# Fitting a nanobody to a bacterial VHL-like beta domain

We start with a nanobody of 123 residues, modelled with all three CDRs and part of its framework against a stretch of strands and loops on its target. That target is a von Hippel-Lindau disease tumour suppressor beta domain-containing protein from Alcaligenaceae, possibly just one domain of it. Every structure and binding effect here is predicted by computation, not measured in a laboratory.

Target sequence: MKRSLPVLPCEHEASLASIESHTPTEVTFLNDSDERVTVYWLGFDGNRVKYMDLAAGGSYRQQTYLSHPWVVAGANDRCLGLYLPRATRGVAVVGSPATR

Starting nanobody: QVQLVESGGGLVQAGGSLRLSCAASESIDSFESMGWFRQAPGPEREFVATIIIDLDDTYYRNSVKGRFTISRDNAKNTVYLQMNNMKPEDTAVYYCAANPRVPPGVRYVEFYWGQGTQVTVSS

Numbering runs sequentially along each chain, without an antibody scheme. CDR1 meets the target's strand from Ser59 to Arg61. CDR2 lies over a hydrophobic patch formed by the target's Leu30, Val91 and Val93, and offers aspartates to its Arg3, Arg61 and Arg89. CDR3 pairs backbone to backbone with the target's Asp53.

We compare each design with the incumbent, the best so far, beginning with this one.

## Design 1: Tyr108Ser

In CDR3, Tyr108 only grazes the target's Met52 and Asp53. With serine there, predicted binding is unchanged, and the incumbent stays. Serine grazes the same residues, while the binder's Asn99 gains a hydrogen bond to target Ser59. The ring seems to contribute little here.

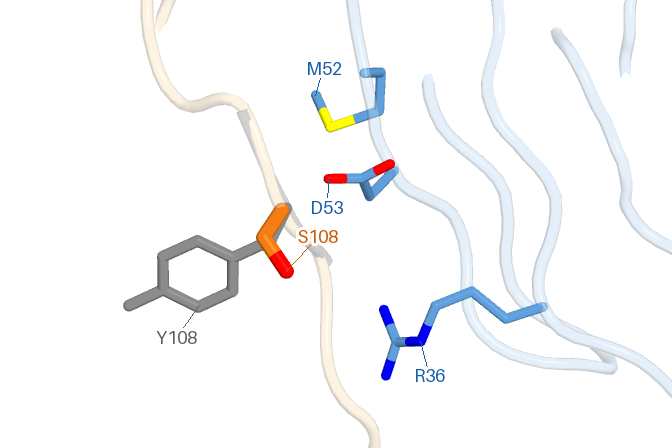
Tyr108Ser beside target Arg36, Met52 and Asp53, with the old side chain gray, the new one orange and target residues blue. Here and below, any dashes link polar atoms that lie close in one sampled model; the text counts only contacts that most of the models share.

## Design 2: Arg101Lys

Arg101, also in CDR3, puts a positive charge near the target's Arg61. Lysine leaves predicted binding essentially unchanged and is not kept. It makes no lasting target contact, and the binder's Glu32 loses its salt bridge to target Arg61, perhaps offsetting any relief from repulsion.

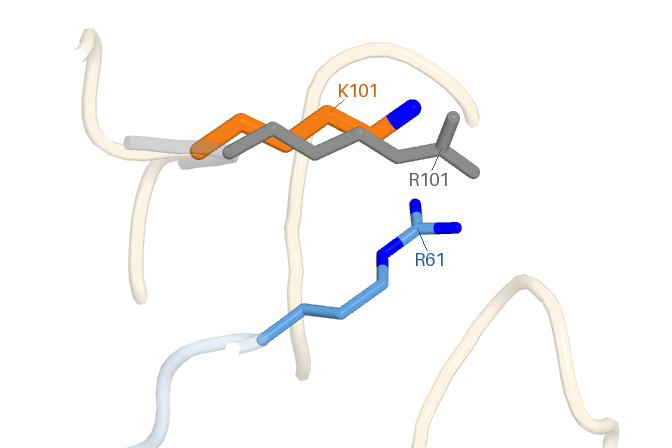
Arg101Lys near target Arg61.

## Design 3: Arg101Leu

Leucine removes that charge beside target Arg61 altogether. Predicted binding is again unchanged, so we keep arginine. Leucine finds no steady partner, though framework Asn62 gains a hydrogen bond to the backbone of target Ala98. The repulsion apparently costs little.

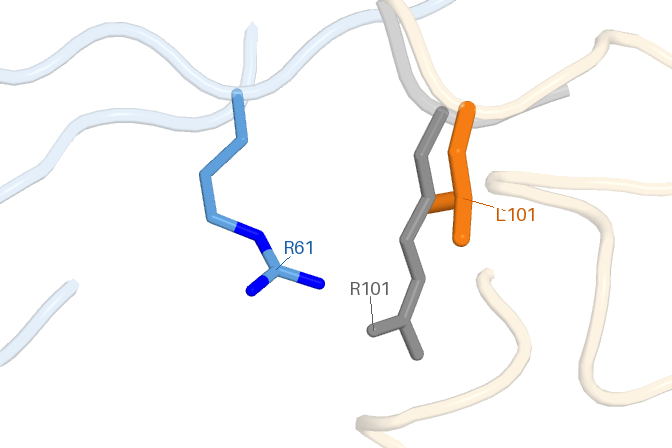
Arg101Leu near target Arg61.

## Design 4: Tyr59Arg

The binder's Tyr59, in CDR2, rests on target Leu30, Val91 and Val93. With arginine, predicted affinity is far lower, and the design is dropped. No reliable pose emerges, but a flexible, charged chain is plausibly a poor cover for this hydrophobic patch.

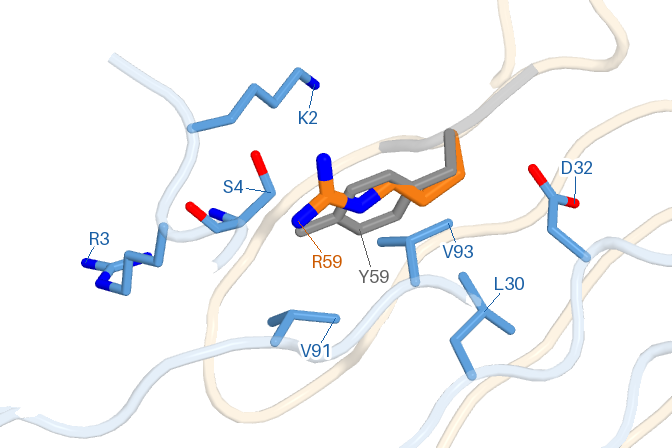
Tyr59Arg laid onto the incumbent's pose, near target Leu30, Val91 and Val93.

## Design 5: Arg101Trp

Now a large aromatic replaces the binder's arginine next to target Arg61. Predicted binding is about the same, and the incumbent stands. Tryptophan merely brushes that residue. With such different side chains tolerated, position 101 looks peripheral.

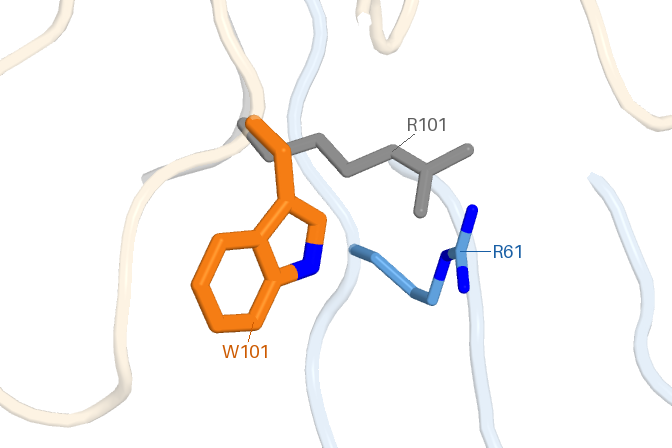
Arg101Trp near target Arg61.

## Design 6: Leu55Ala

Leu55 in CDR2 packs against target Arg3 and Arg89, and its backbone hydrogen-bonds to the former. Predicted binding is sharply reduced with alanine, so leucine stays. The variant cannot be placed with confidence. Arginines have hydrocarbon stems, and alanine is probably too short to reach them.

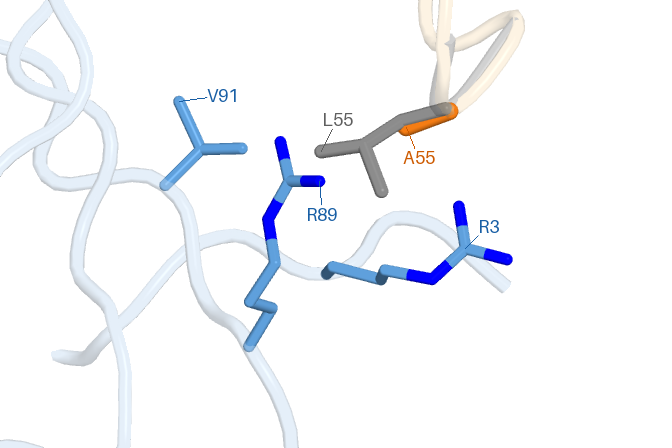
Leu55Ala laid onto the incumbent's pose, near target Arg3, Arg89 and Val91.

## Design 7: Arg107Thr

In CDR3, Arg107 hydrogen-bonds to the backbone of target Lys50 and pairs its own backbone with target Asp53. Threonine gives higher predicted affinity and a new incumbent. The Lys50 bond goes, the pairing remains, and the binder's Asn99 gains a hydrogen bond to target Ser59. A short, polar residue that favors strands may suit this pairing.

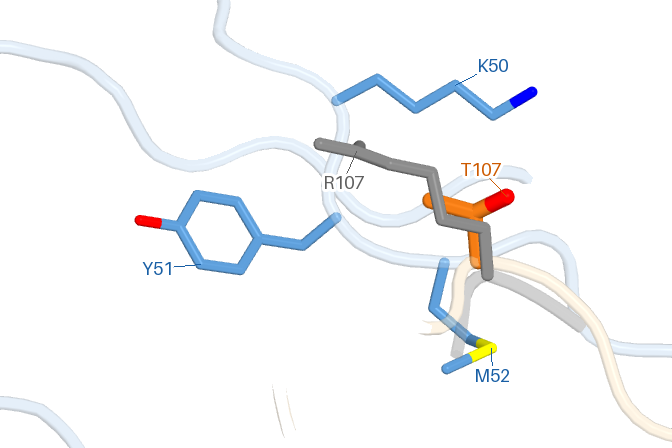
Arg107Thr beside target Lys50, Tyr51 and Met52.

## Design 8: Leu55Asn

Asparagine is similar in size to the binder's Leu55, which lies against target Arg3 and Arg89. Predicted affinity is much lower, with no dependable pose, and we discard the design. Together with alanine, this suggests the position needs both bulk and nonpolar character.

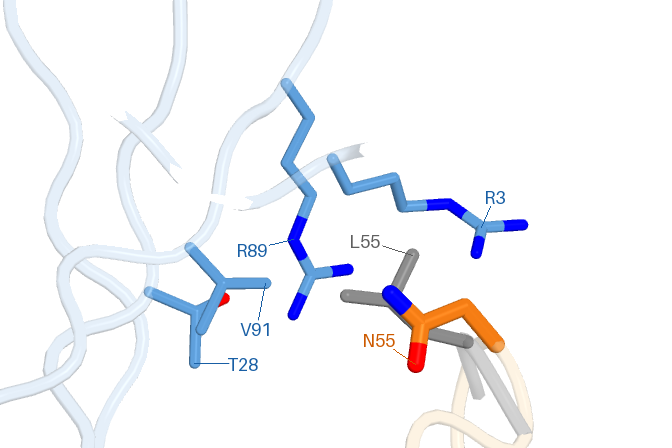
Leu55Asn laid onto the incumbent's pose, near target Arg3, Thr28, Arg89 and Val91.

## Design 9: Tyr108Arg

In the current incumbent, Tyr108 leans on target Arg36 and Asp53. With arginine, predicted binding is reduced, and tyrosine remains. The new charge sits near target Arg36, while the binder's Val109 takes over from Val102 against target Met52. Since serine was tolerated earlier, repulsion is a likelier cause than losing the ring.

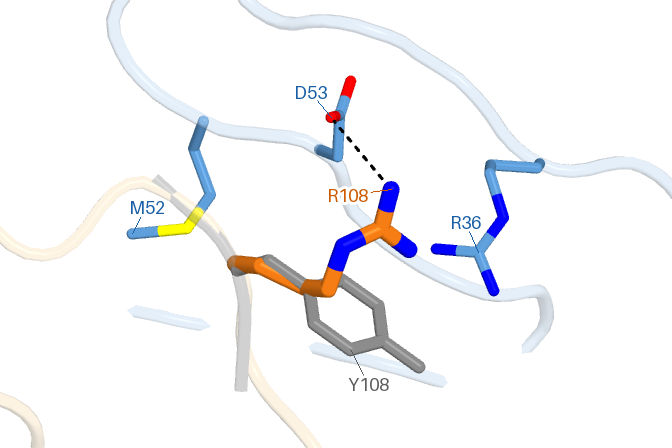
Tyr108Arg beside target Arg36, Met52 and Asp53.

## Design 10: Glu32Tyr

Glu32 in CDR1 lies against target Ser59 and Tyr60 and forms salt bridges with target Arg61 and Arg89. Tyrosine greatly reduces predicted binding and is rejected. The pose becomes uncertain, probably because a bulky, neutral ring cannot balance those arginines.

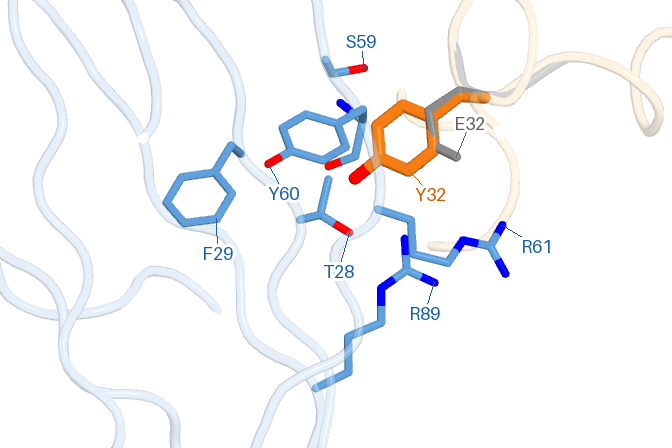
Glu32Tyr laid onto the incumbent's pose, near target Ser59, Tyr60, Arg61 and Arg89.

## Design 11: Thr107Val

The binder's Thr107 pairs through its backbone with target Asp53, and valine swaps its hydroxyl for a methyl. Predicted affinity is far lower, so threonine stays. No trustworthy pose results, and the earlier contacts do not explain why. Valine also favors strands, so polarity, which arginine and threonine share, may be the requirement.

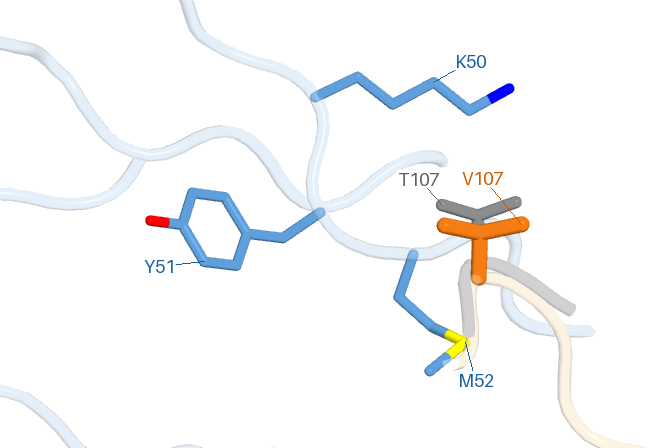
Thr107Val beside target Lys50, Tyr51 and Met52.

## Design 12: Asn99Thr

Asn99 in CDR3 hydrogen-bonds to target Ser59, including its backbone. Predicted binding is reduced with threonine, which we leave behind. It only skims target Gly57, Gly58 and Ser59, and the binder's Val102 leaves target Met52. Its branched side chain may be unable to present a hydroxyl to this strand.

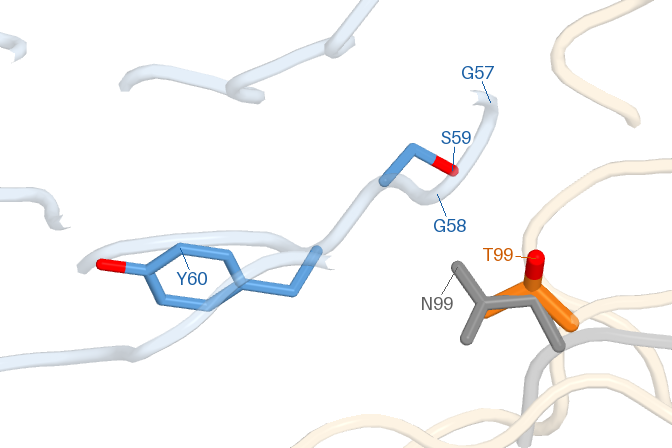
Asn99Thr beside target Gly57, Gly58, Ser59 and Tyr60.

## Design 13: Tyr59His

The binder's Tyr59 now covers target Leu30 and Val93, and histidine offers a smaller, more polar ring. Predicted affinity is much lower, no convincing pose is found, and the incumbent holds. As with arginine, the patch seems to need more hydrophobic surface.

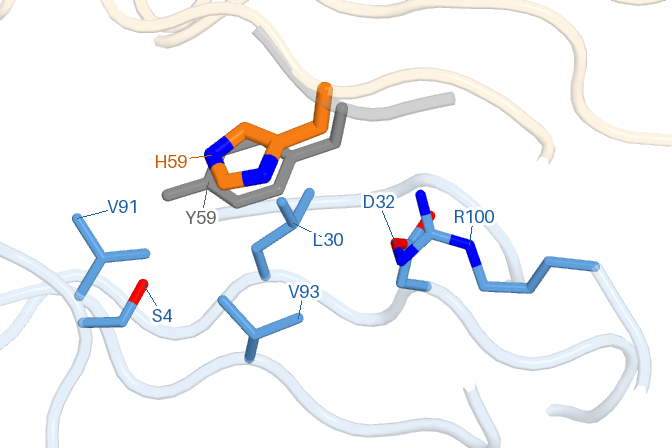
Tyr59His laid onto the incumbent's pose, near target Leu30, Val91 and Val93.

## Design 14: Phe111Ala

Phe111 in CDR3 sits against target Gly58. With alanine, predicted binding is improved, making this the incumbent. Alanine just brushes target Gly57, but the binder's Asn99 now hydrogen-bonds to that glycine's backbone and packs against target Gly58 and Ser59. Although the binder's Val102 loses target Met52, removing the ring may let CDR3 settle closer to the glycines.

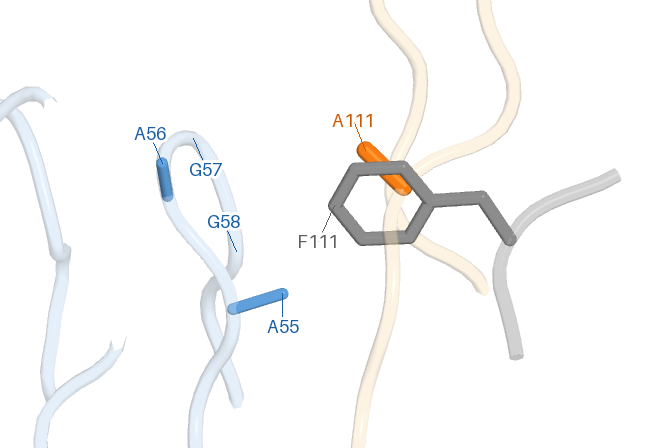
Phe111Ala beside target Ala55, Ala56, Gly57 and Gly58.

## Design 15: Asp57His

Asp57 in CDR2 touches target Arg3 and forms a salt bridge with it. Histidine leaves predicted binding unchanged, so aspartate stays. The packing survives without the bridge, and the binder's Glu32 and Val102 gain contact with target Arg61 and Tyr60, respectively. This charge pair appears dispensable.

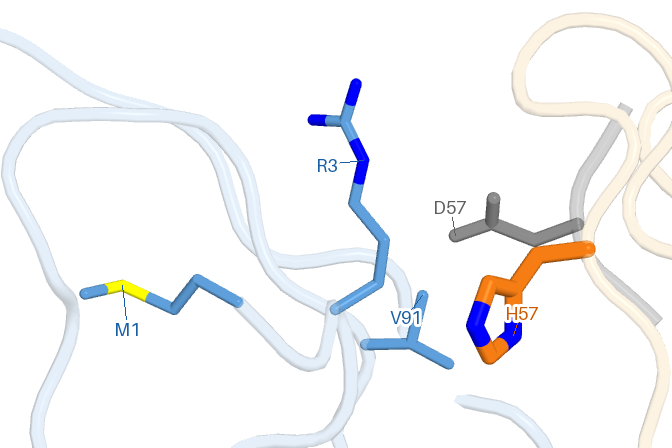
Asp57His near target Met1, Arg3 and Val91.

## Design 16: Val106Thr

Val106 in CDR3 makes only glancing contact with target Tyr51 and Met52. Predicted affinity is higher with threonine, and we carry it forward. It packs against target Met52. Elsewhere, the binder's Glu32 hydrogen-bonds to target Thr28 and packs against target Arg61, and its Asp57 bonds to the backbone of target Arg3. The benefit may come from a slightly better overall seating.

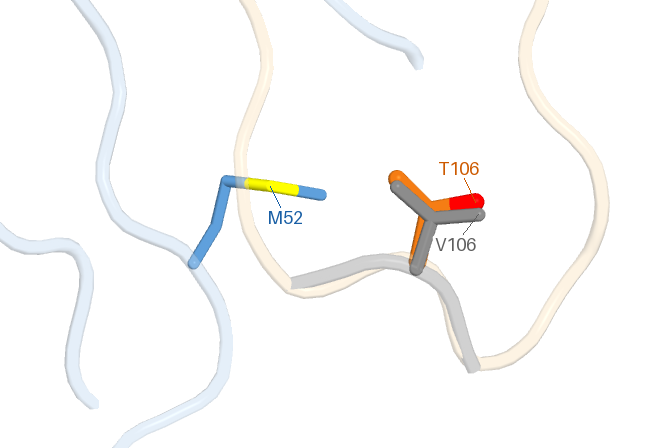
Val106Thr beside target Met52.

## Design 17: Asp57Tyr

The binder's Asp57 now holds target Arg3 through packing, a salt bridge and a hydrogen bond to its backbone. With tyrosine, predicted binding is greatly reduced, and the incumbent remains. The ring lies against target Arg3 and Val91, while the binder's Tyr59 shifts from Val91 to target Asp32. Binder Ile52 gains contact with target Thr28, but hydrogen bonds from binder Glu32 and Thr50 disappear. Since histidine was tolerated, crowding seems likelier than the lost charge.

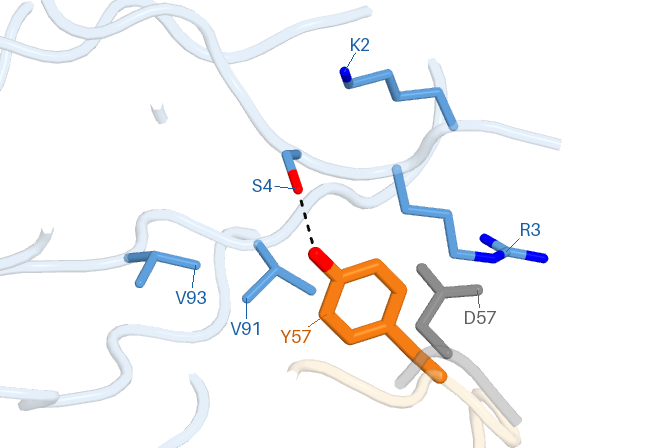
Asp57Tyr near target Arg3, Val91 and Val93.

## Design 18: Asn99Ser

The binder's Asn99 hydrogen-bonds to the backbone of target Gly57 and Ser59 and packs against Gly58 and Ser59. Serine improves predicted binding and joins the incumbent. It keeps the Gly58 contact and the Ser59 backbone bond, and the binder's Ala111 settles against target Gly57. Some contacts elsewhere lapse, including hydrogen bonds from binder Glu32 and Asp57, so the gain is not fully explained. Being unbranched, like asparagine, serine may fit where threonine did not.

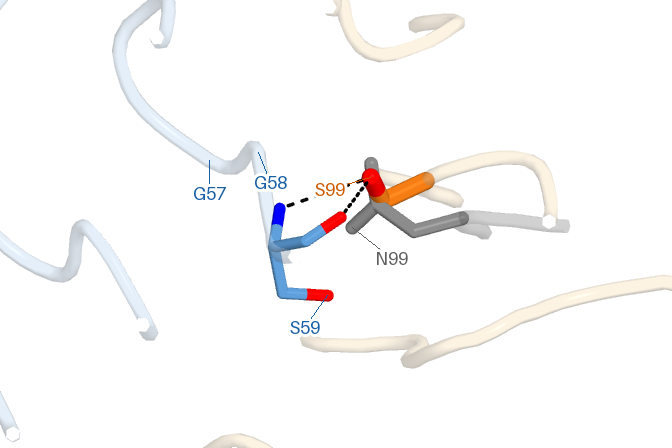
Asn99Ser beside target Gly57, Gly58 and Ser59.

## What this target wants

The best design is Asn99Ser/Val106Thr/Arg107Thr/Phe111Ala, with every substitution in CDR3. Its predicted affinity is far higher than the starting design's, and its interface is modelled with confidence.

Final nanobody: QVQLVESGGGLVQAGGSLRLSCAASESIDSFESMGWFRQAPGPEREFVATIIIDLDDTYYRNSVKGRFTISRDNAKNTVYLQMNNMKPEDTAVYYCAASPRVPPGTTYVEAYWGQGTQVTVSS

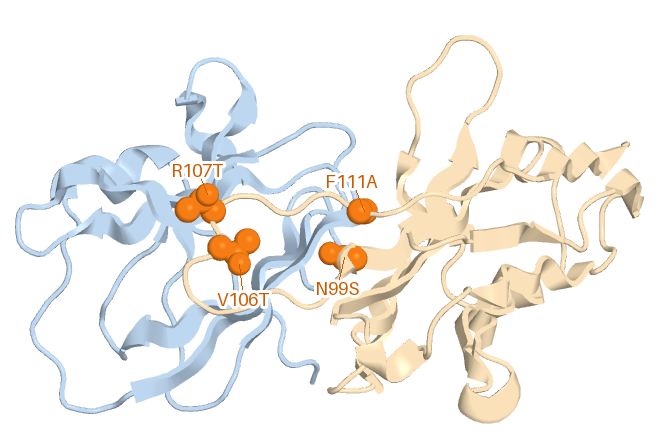
The final complex, with the target pale blue, the binder pale orange and the substituted side chains as orange spheres.

The predictions favor keeping three binder anchors: acidic Glu32 facing target Arg61, nonpolar Leu55 against target Arg3 and Arg89, and aromatic Tyr59 over target Leu30, Val91 and Val93. The binder's Asp54 also forms salt bridges with the target's arginines, although it was never varied.

In CDR3, they favor small side chains that let the backbones meet: serine at 99 and alanine at 111 by the target's glycines, and threonines at 106 and 107 along its Met52 and Asp53. Binder position 101 is permissive.

On the binder, they argue against tyrosine at 32 or 57, a small or polar residue at 55, arginine or histidine at 59, threonine at 99, valine at 107, and a positive charge at 108 beside the target's Arg36.